Reading a minibinder interface mutation by mutation

A leucine sits on a helix near the C-terminus of our target, a bacterial ribbon-helix-helix domain-containing protein. Another leucine, a phenylalanine and a tyrosine join it in a nonpolar patch, with glutamates and arginines close by. A 94-residue minibinder meets this site mainly through its third and fifth helices. Every complex described here is a computer model, and every binding outcome is a prediction drawn from such models, not a measurement.

The target sequence is: MEKRSVSLAGHRTSVALEPEFWQAIDEIAAERGVSLAGLIAEIDRSRDETNLASALRLMVLARYRPSPGTGD

The starting binder is: SNLRELIRLLKEAAERVEDPLKREIVRSVVKGAEKSGGAEQLFNLVTAIAALEDLGIPIEKYTSKFVGYSRAYIEKALYLGKAFLRTLLAEAAQ

Co-folded model of the target and the binder:
């Protein structure tokens, strides 16, 4: 687990995620041209009942999922 | 569907896990996959598969059920699932 501190809504928040997920999040932020704090703030505002770390993990998985294929 | 069949296979595999902590982890993530869709369902499925692989169980039977997914995507998802499994195992050991 790796912790990073970010400013969310004027407060410092510490988020702990696996290094593998941090690498993916850094890539997503770079692709979007936004800061890490900006990306995390966006996910924090849009999440429902999921805690922030879990919401970030799901964002990473959703980003890599291909379009639905053919089949059943 | 192929994912519904995968869930059934993983439920069966969970009951054969001898380690009680790992059995509970596999049961829990499979239940999560059953209750969810989209990325959450996939994440739960690959985390369960990662747990079986950690136990030395061949996983091709399970990964072959991801029809319509690229091999590169499934390998990436498993990589992330293994990372999350490491967290779950560390938490269970406390």
């Amino acid at each position: 687990m790796e912790k990073r501190s970010v400013s969310l809504a004027g407060h410092r928040t510490s988020v702990a995620l696996e290094p593998e997920f941090w690498q993916a999040i850094d890539e997503i932020a770079a692709e979007r041209g936004v800061s890490l704090a900006g990306l995390i703030a966006e996910i924090d505002r849009s999440r429902d009942e999921t805690n922030l770390a879990s919401a970030l993990r799901l964002m990473v998985l959703a980003r890599y999922r291909p379009s639905p294929g053919t089949g059943d | 569907s192929n994912l519904r069949e995968l869930i059934r296979l993983l439920k069966e595999a969970a009951e054969r896990v001898e380690d009680p902590l790992k059995r509970e982890i596999v049961r829990s993530v499979v239940k999560g996959a059953e209750k969810s869709g989209g990325a959450e369902q996939l994440f739960n499925l690959v985390t369960a598969i990662a747990a079986l692989e950690d136990l030395g169980i061949p996983i091709e039977k399970y990964t072959s059920k991801f029809v319509g997914y690229s091999r590169a995507y499934i390998e990436k998802a498993l990589y992330l699932g293994k990372a999350f499994l490491r967290t779950l195992l560390a938490e269970a050991a406390q």

Mutations are always in the binder. Each mutant is built on and compared with the current lead, the best design up to that point.

G37R replaces a loop glycine that has no lasting contact with the target. The mutant is predicted to bind more tightly than the starting design and becomes the current lead. The arginine finds no regular partner either, but binder Y73 gains a hydrogen bond to the backbone of target L61. The benefit may be indirect, perhaps through a less flexible loop.

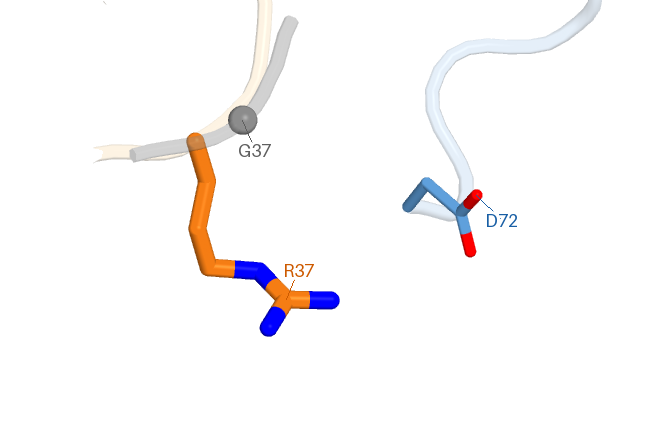
G37R is shown with target D72, with the old residue in gray, the new one in orange and the target in blue. The close-ups each come from a single predicted structure, whose polar contacts are dashed; the text counts only contacts that most of the models share.

A77T and L80V come together on helix 5, where A77 only grazes target L61 and L80 nestles against target E20, F21, L61 and Y64. When they are introduced, predicted binding is greatly weakened, and the pair is dropped. No reliable bound arrangement emerges. Valine may be too short for the patch, or threonine may crowd it, and both branch at the beta carbon, which helices tend to dislike. Their effects cannot be separated.

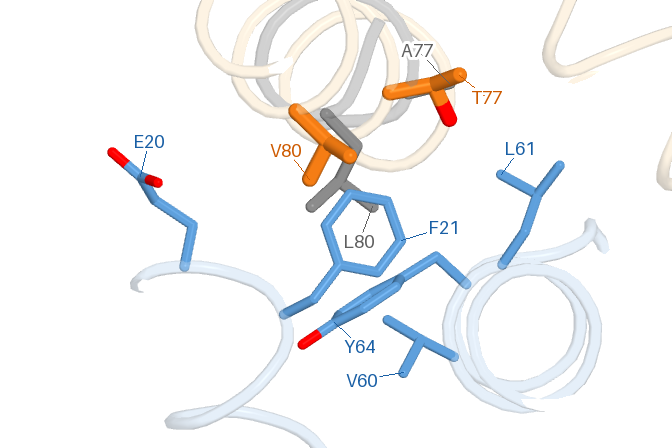
L80V and A77T are shown with target E20, F21, V60, L61 and Y64.

A77V changes the same alanine, this time alongside T87H, which removes a threonine that touches target M1 and hydrogen-bonds to target E18. Introduce both and what you get is a steep decline in predicted binding, so neither is kept. The binder's placement becomes uncertain. Bulk at position 77 and a disrupted hydrogen bond at 87 are both plausible causes.

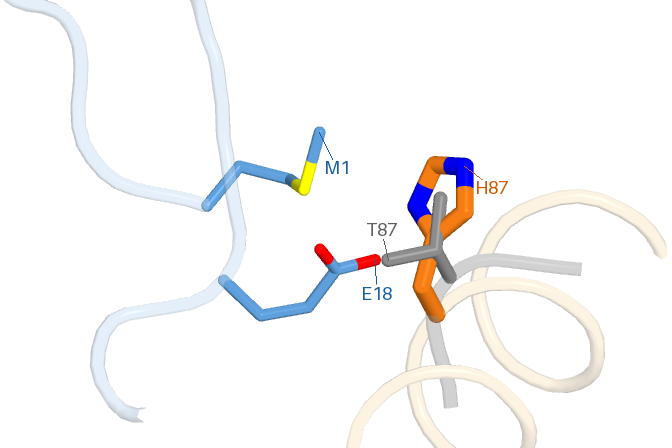
T87H is shown with target M1 and E18.

Y79R replaces a helix 5 tyrosine that rests against target E20. Predicted binding is on par with the current lead, which stays in place. The arginine hydrogen-bonds to target Q23 instead, and binder A39 picks up contact with target L61. One modest interaction seems to be traded for another.

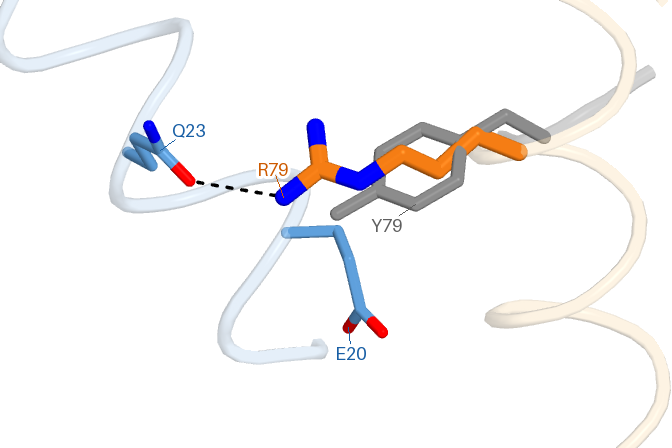
Y79R is shown with target E20 and Q23.

I25V in helix 2 and T63K in helix 4 alter residues with no persistent hold on the target. When they enter the current lead, predicted binding improves, and both are carried forward. Neither new side chain engages the target. Binder Y73 now leans on target L61 in place of its backbone hydrogen bond, and binder L80 loses target E20. These shifts do not explain the gain, and neither mutation can be credited alone.

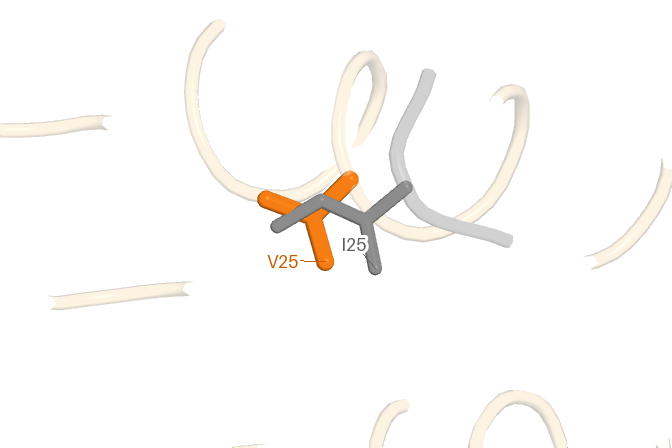
I25V is shown, with no target residue near enough to draw.

E40I replaces a helix 3 glutamate that lies against target L58. Make this change and you get a large drop in expected binding, so the glutamate stays. Isoleucine still touches that leucine, but binder F43 loses target L58 and binder L80 loses target L61. Pairing nonpolar side chains sounds attractive, yet this one appears to disturb the fit nearby.

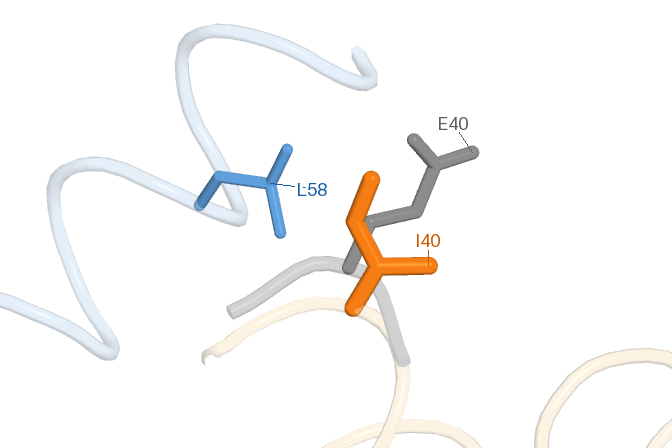
E40I is shown with target L58.

A83N enlarges a helix 5 alanine tucked against target E18 and E20. The mutant is predicted to bind far more loosely than the current lead and is set aside. There is no trustworthy complex from which to read new contacts, but a reasonable inference is that asparagine overfills a space suited to a methyl group.

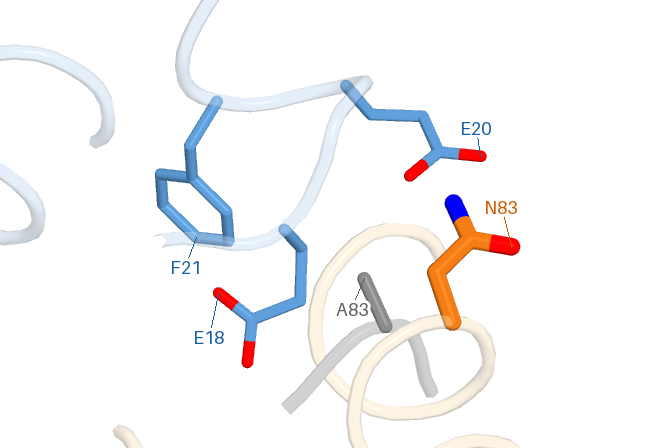
A83N is shown with target E18, E20 and F21.

T87Y changes only the threonine that meets target M1 and hydrogen-bonds to target E18. When it is introduced, modelled binding is severely weakened, and T87 is retained. The binder has no convincing placement. Tyrosine also carries a hydroxyl, but at the end of a large ring, probably too far out to make the same bond.

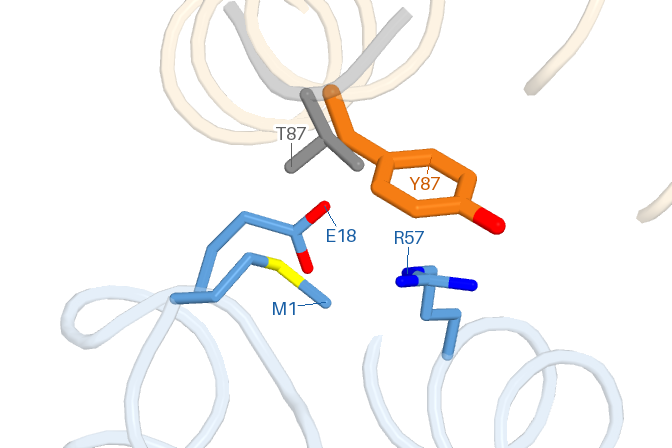
T87Y is shown with target M1, E18 and R57.

E40L returns to the glutamate beside target L58. Put leucine there and the result is a decline in predicted binding, so the current lead stands. As with isoleucine, the local contact survives while binder F43 loses target L58 and binder L80 loses target L61. The penalty is smaller, perhaps because leucine suits a helix better. Both results suggest that glutamate, with its slim stem and water-loving tip, fits here better than a branched hydrocarbon.

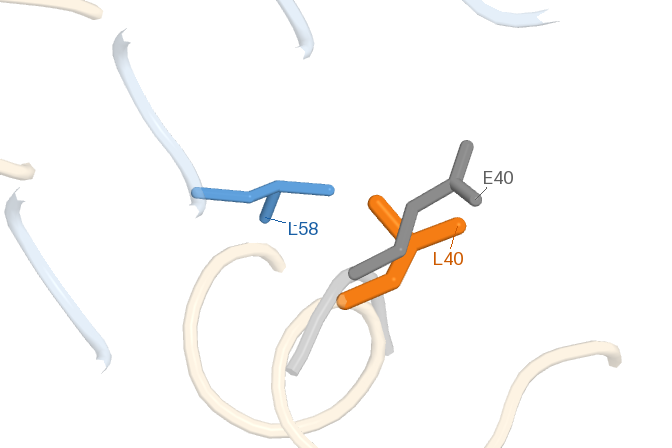
E40L is shown with target L58.

A83Y puts an aromatic ring in place of the alanine facing target E18 and E20. Binding is expected to be much looser than in the current lead, and the mutation is discarded. The model settles on no dependable complex. Asparagine and tyrosine differ in chemistry but are both larger than alanine, which points to a lack of room.

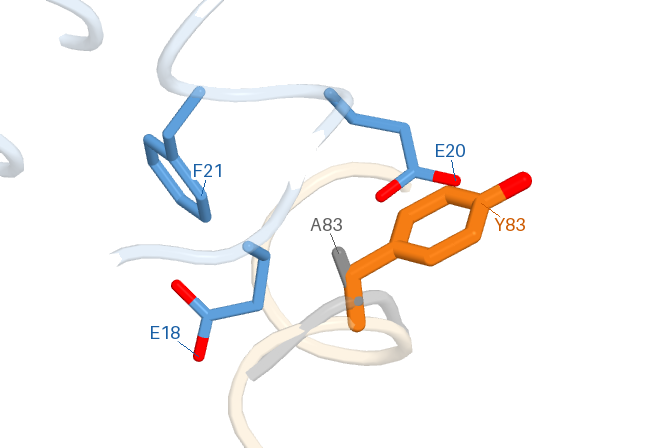
A83Y is shown with target E18, E20 and F21.

F43M alters the helix 3 phenylalanine that spans target F21, R57, L58 and L61. When it is introduced, predicted binding is essentially unchanged, and the mutant is not adopted. Methionine keeps those partners except L58. Binder A39 gains target L58, binder Y73 returns to hydrogen bonding with the backbone of target L61, and binder L80 exchanges target L61 and Y64 for E20. Gains and losses seem to cancel, suggesting that the ring is dispensable.

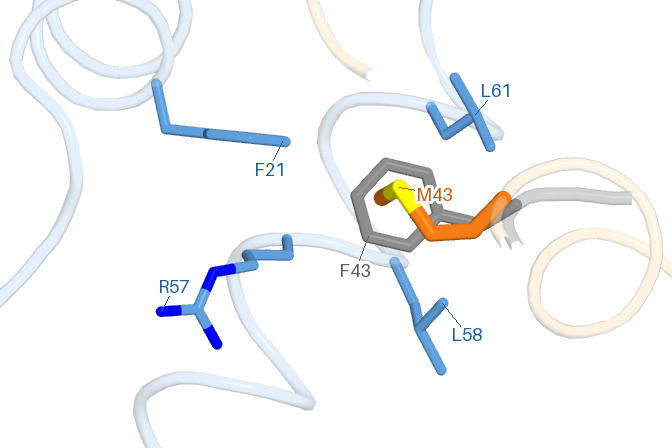
F43M is shown with target F21, R57, L58 and L61.

F84K replaces a helix 5 phenylalanine lying along target R57. Introduce it and you get a sharp fall in predicted binding, so F84 remains. The lysine brings its positive charge close to that of the arginine, and binder F43 loses target L58. An aromatic face is a good partner for arginine, so the mutation probably turns an attraction into a repulsion.

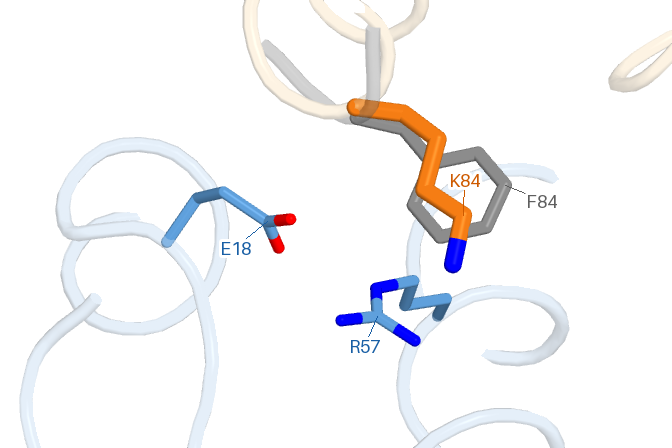
F84K is shown with target E18 and R57.

F43L revisits the phenylalanine that contacts target F21, R57, L58 and L61. The mutant is predicted to bind more tightly than the current lead and takes its place. Leucine touches only target R57 and L61, while binder A39 gains target L58, L61 and A62, and binder Y73 lets go of target L61, R65 and P66. With a shorter reach than phenylalanine or methionine, leucine may let helix 3 seat more snugly.

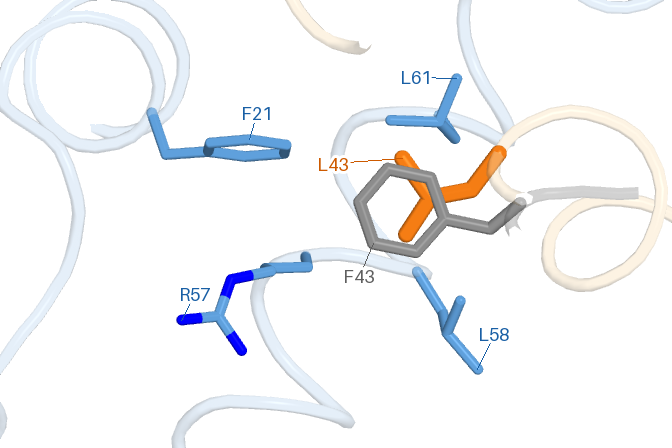
F43L is shown with target F21, R57, L58 and L61.

A72E changes a helix 5 alanine with no regular target partner. When it is added to the current lead, computed binding hardly moves, and the alanine is kept. The glutamate also stays unengaged, so its charge presumably faces water.

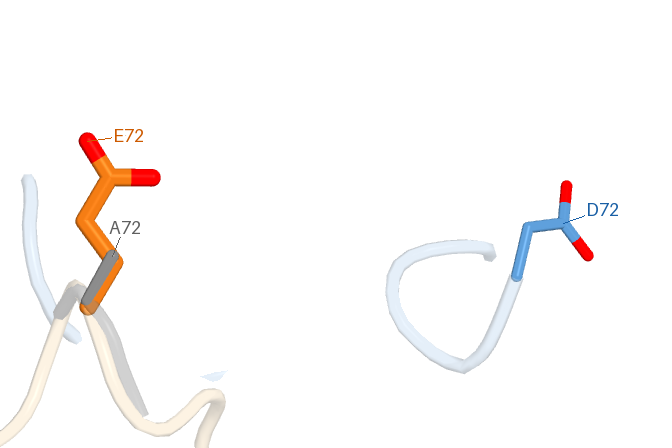
A72E is shown with target D72.

Y69S shrinks a loop tyrosine that touches target R65 and P66. Make the swap and you get no real shift in predicted binding, so it is not carried forward. Serine keeps target P66 but loses R65, suggesting that the ring's contact at this edge contributes little.

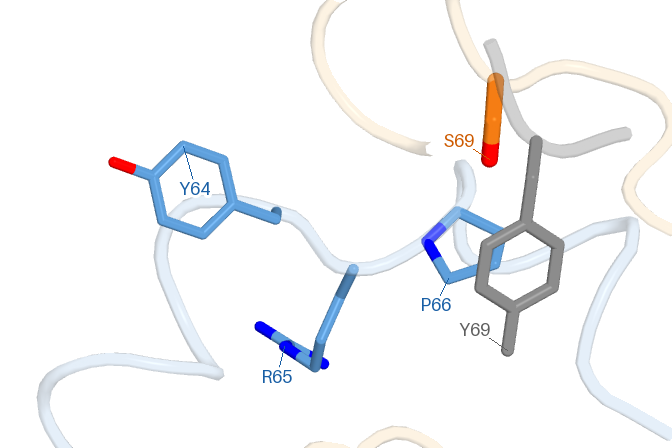
Y69S is shown with target Y64, R65 and P66.

Y73N replaces the helix 5 tyrosine that now rests on target Y64. Expected binding is level with the current lead, which is retained. Asparagine maintains that contact, although binder L42 loses its own with target Y64. A large ring appears unnecessary at position 73.

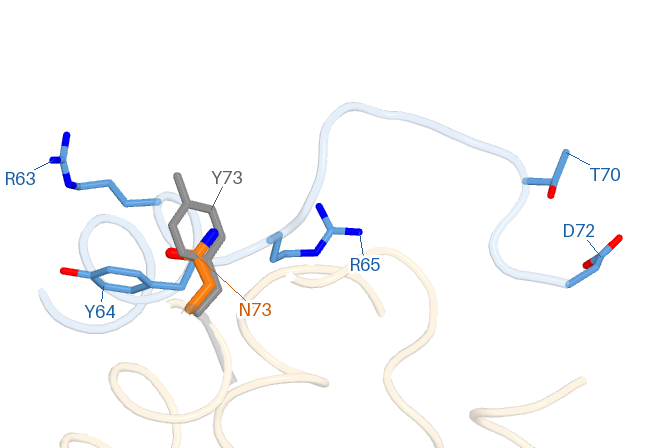
Y73N is shown with target R63, Y64, R65, T70 and D72.

S70K alters a loop serine that makes no sustained contact with the target. When it is introduced, predicted binding stays much the same, and the serine remains. Lysine finds no stable partner either, which probably accounts for the lack of effect.

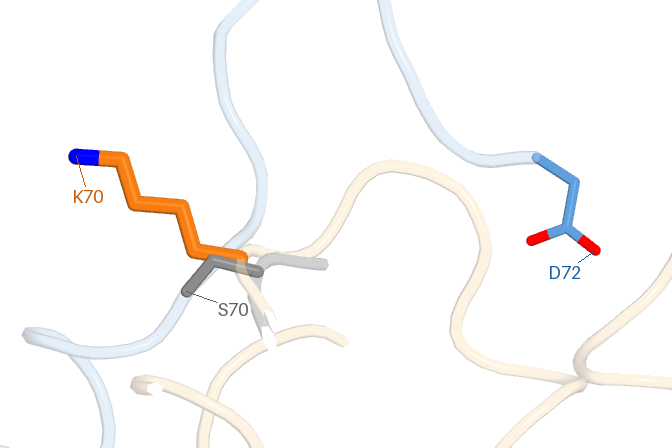
S70K is shown with target D72.

A39L enlarges the helix 3 alanine nestled among target L58, L61 and A62. Introduce it and the result is weaker modelled binding, so A39 stays. Leucine keeps target L61 and A62 but loses L58. Binder L43 shifts from target L61 to L58, binder L42 loses target Y64, and binder Y69 loses target R65. Binder Y73 gains target R65 and a hydrogen bond to the backbone of target L61, apparently without making up the difference. The added bulk may push helix 3 out of position.

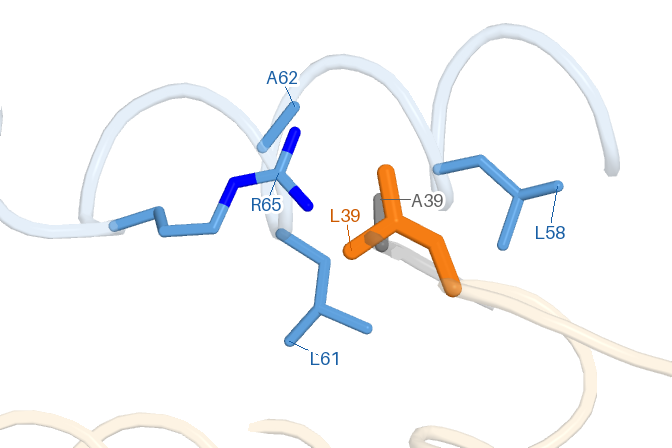
A39L is shown with target L58, L61, A62 and R65.

R71K and A72L change neighboring helix 5 residues, neither in consistent contact with the target. The mutant is predicted to bind about as well as the current lead and is not adopted. The new side chains are equally unengaged, as might be expected outside the interface.

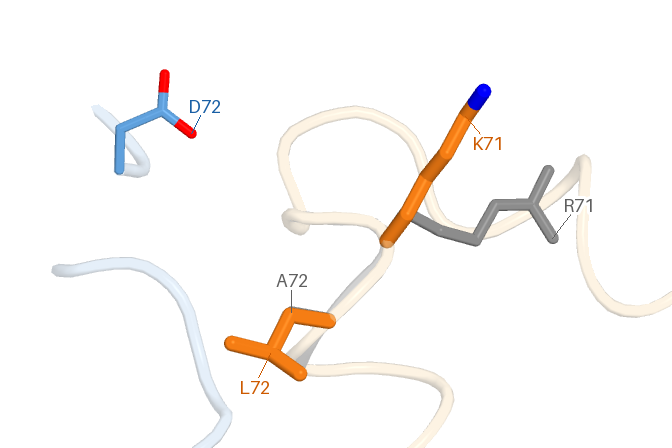
A72L and R71K are shown with target D72.

The best design overall is the F43L mutant, which also carries G37R, I25V and T63K. It is predicted to bind far better than the starting design, and its interface is modelled with confidence.

Its sequence is: SNLRELIRLLKEAAERVEDPLKREVVRSVVKGAEKSRGAEQLLNLVTAIAALEDLGIPIEKYKSKFVGYSRAYIEKALYLGKAFLRTLLAEAAQ

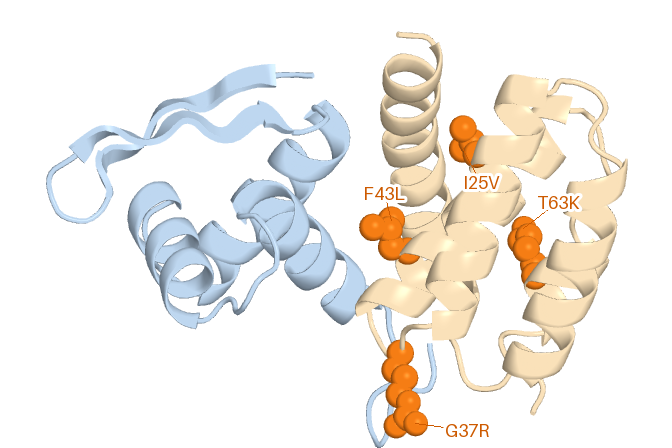
The whole final complex is shown with the target in pale blue, the binder in pale orange and the side chains that differ from the start as orange spheres.

For this target, the predictions favor a closely fitted nonpolar center around target L61. On binder helix 3, that means a small alanine at 39, with leucine at 43 preferred to phenylalanine or methionine. Binder L42 and L80 also cover target L61 and Y64, although neither is tested alone. Beside target L58, binder position 40 does better with glutamate than with isoleucine or leucine.

Along binder helix 5, the predictions favor alanine at 83, phenylalanine at 84 against target R57, and threonine at 87 to hydrogen-bond with target E18. Binder R86 forms a salt bridge with target E20 but is never varied. Binder positions 69 to 73 and 79 tolerate the mutations tried, while R37 and the pair V25 and K63 seem to help indirectly. The changes to avoid are added bulk at binder positions 39, 83 and 87, branched nonpolar side chains at 40, and a positive charge at 84 facing target R57.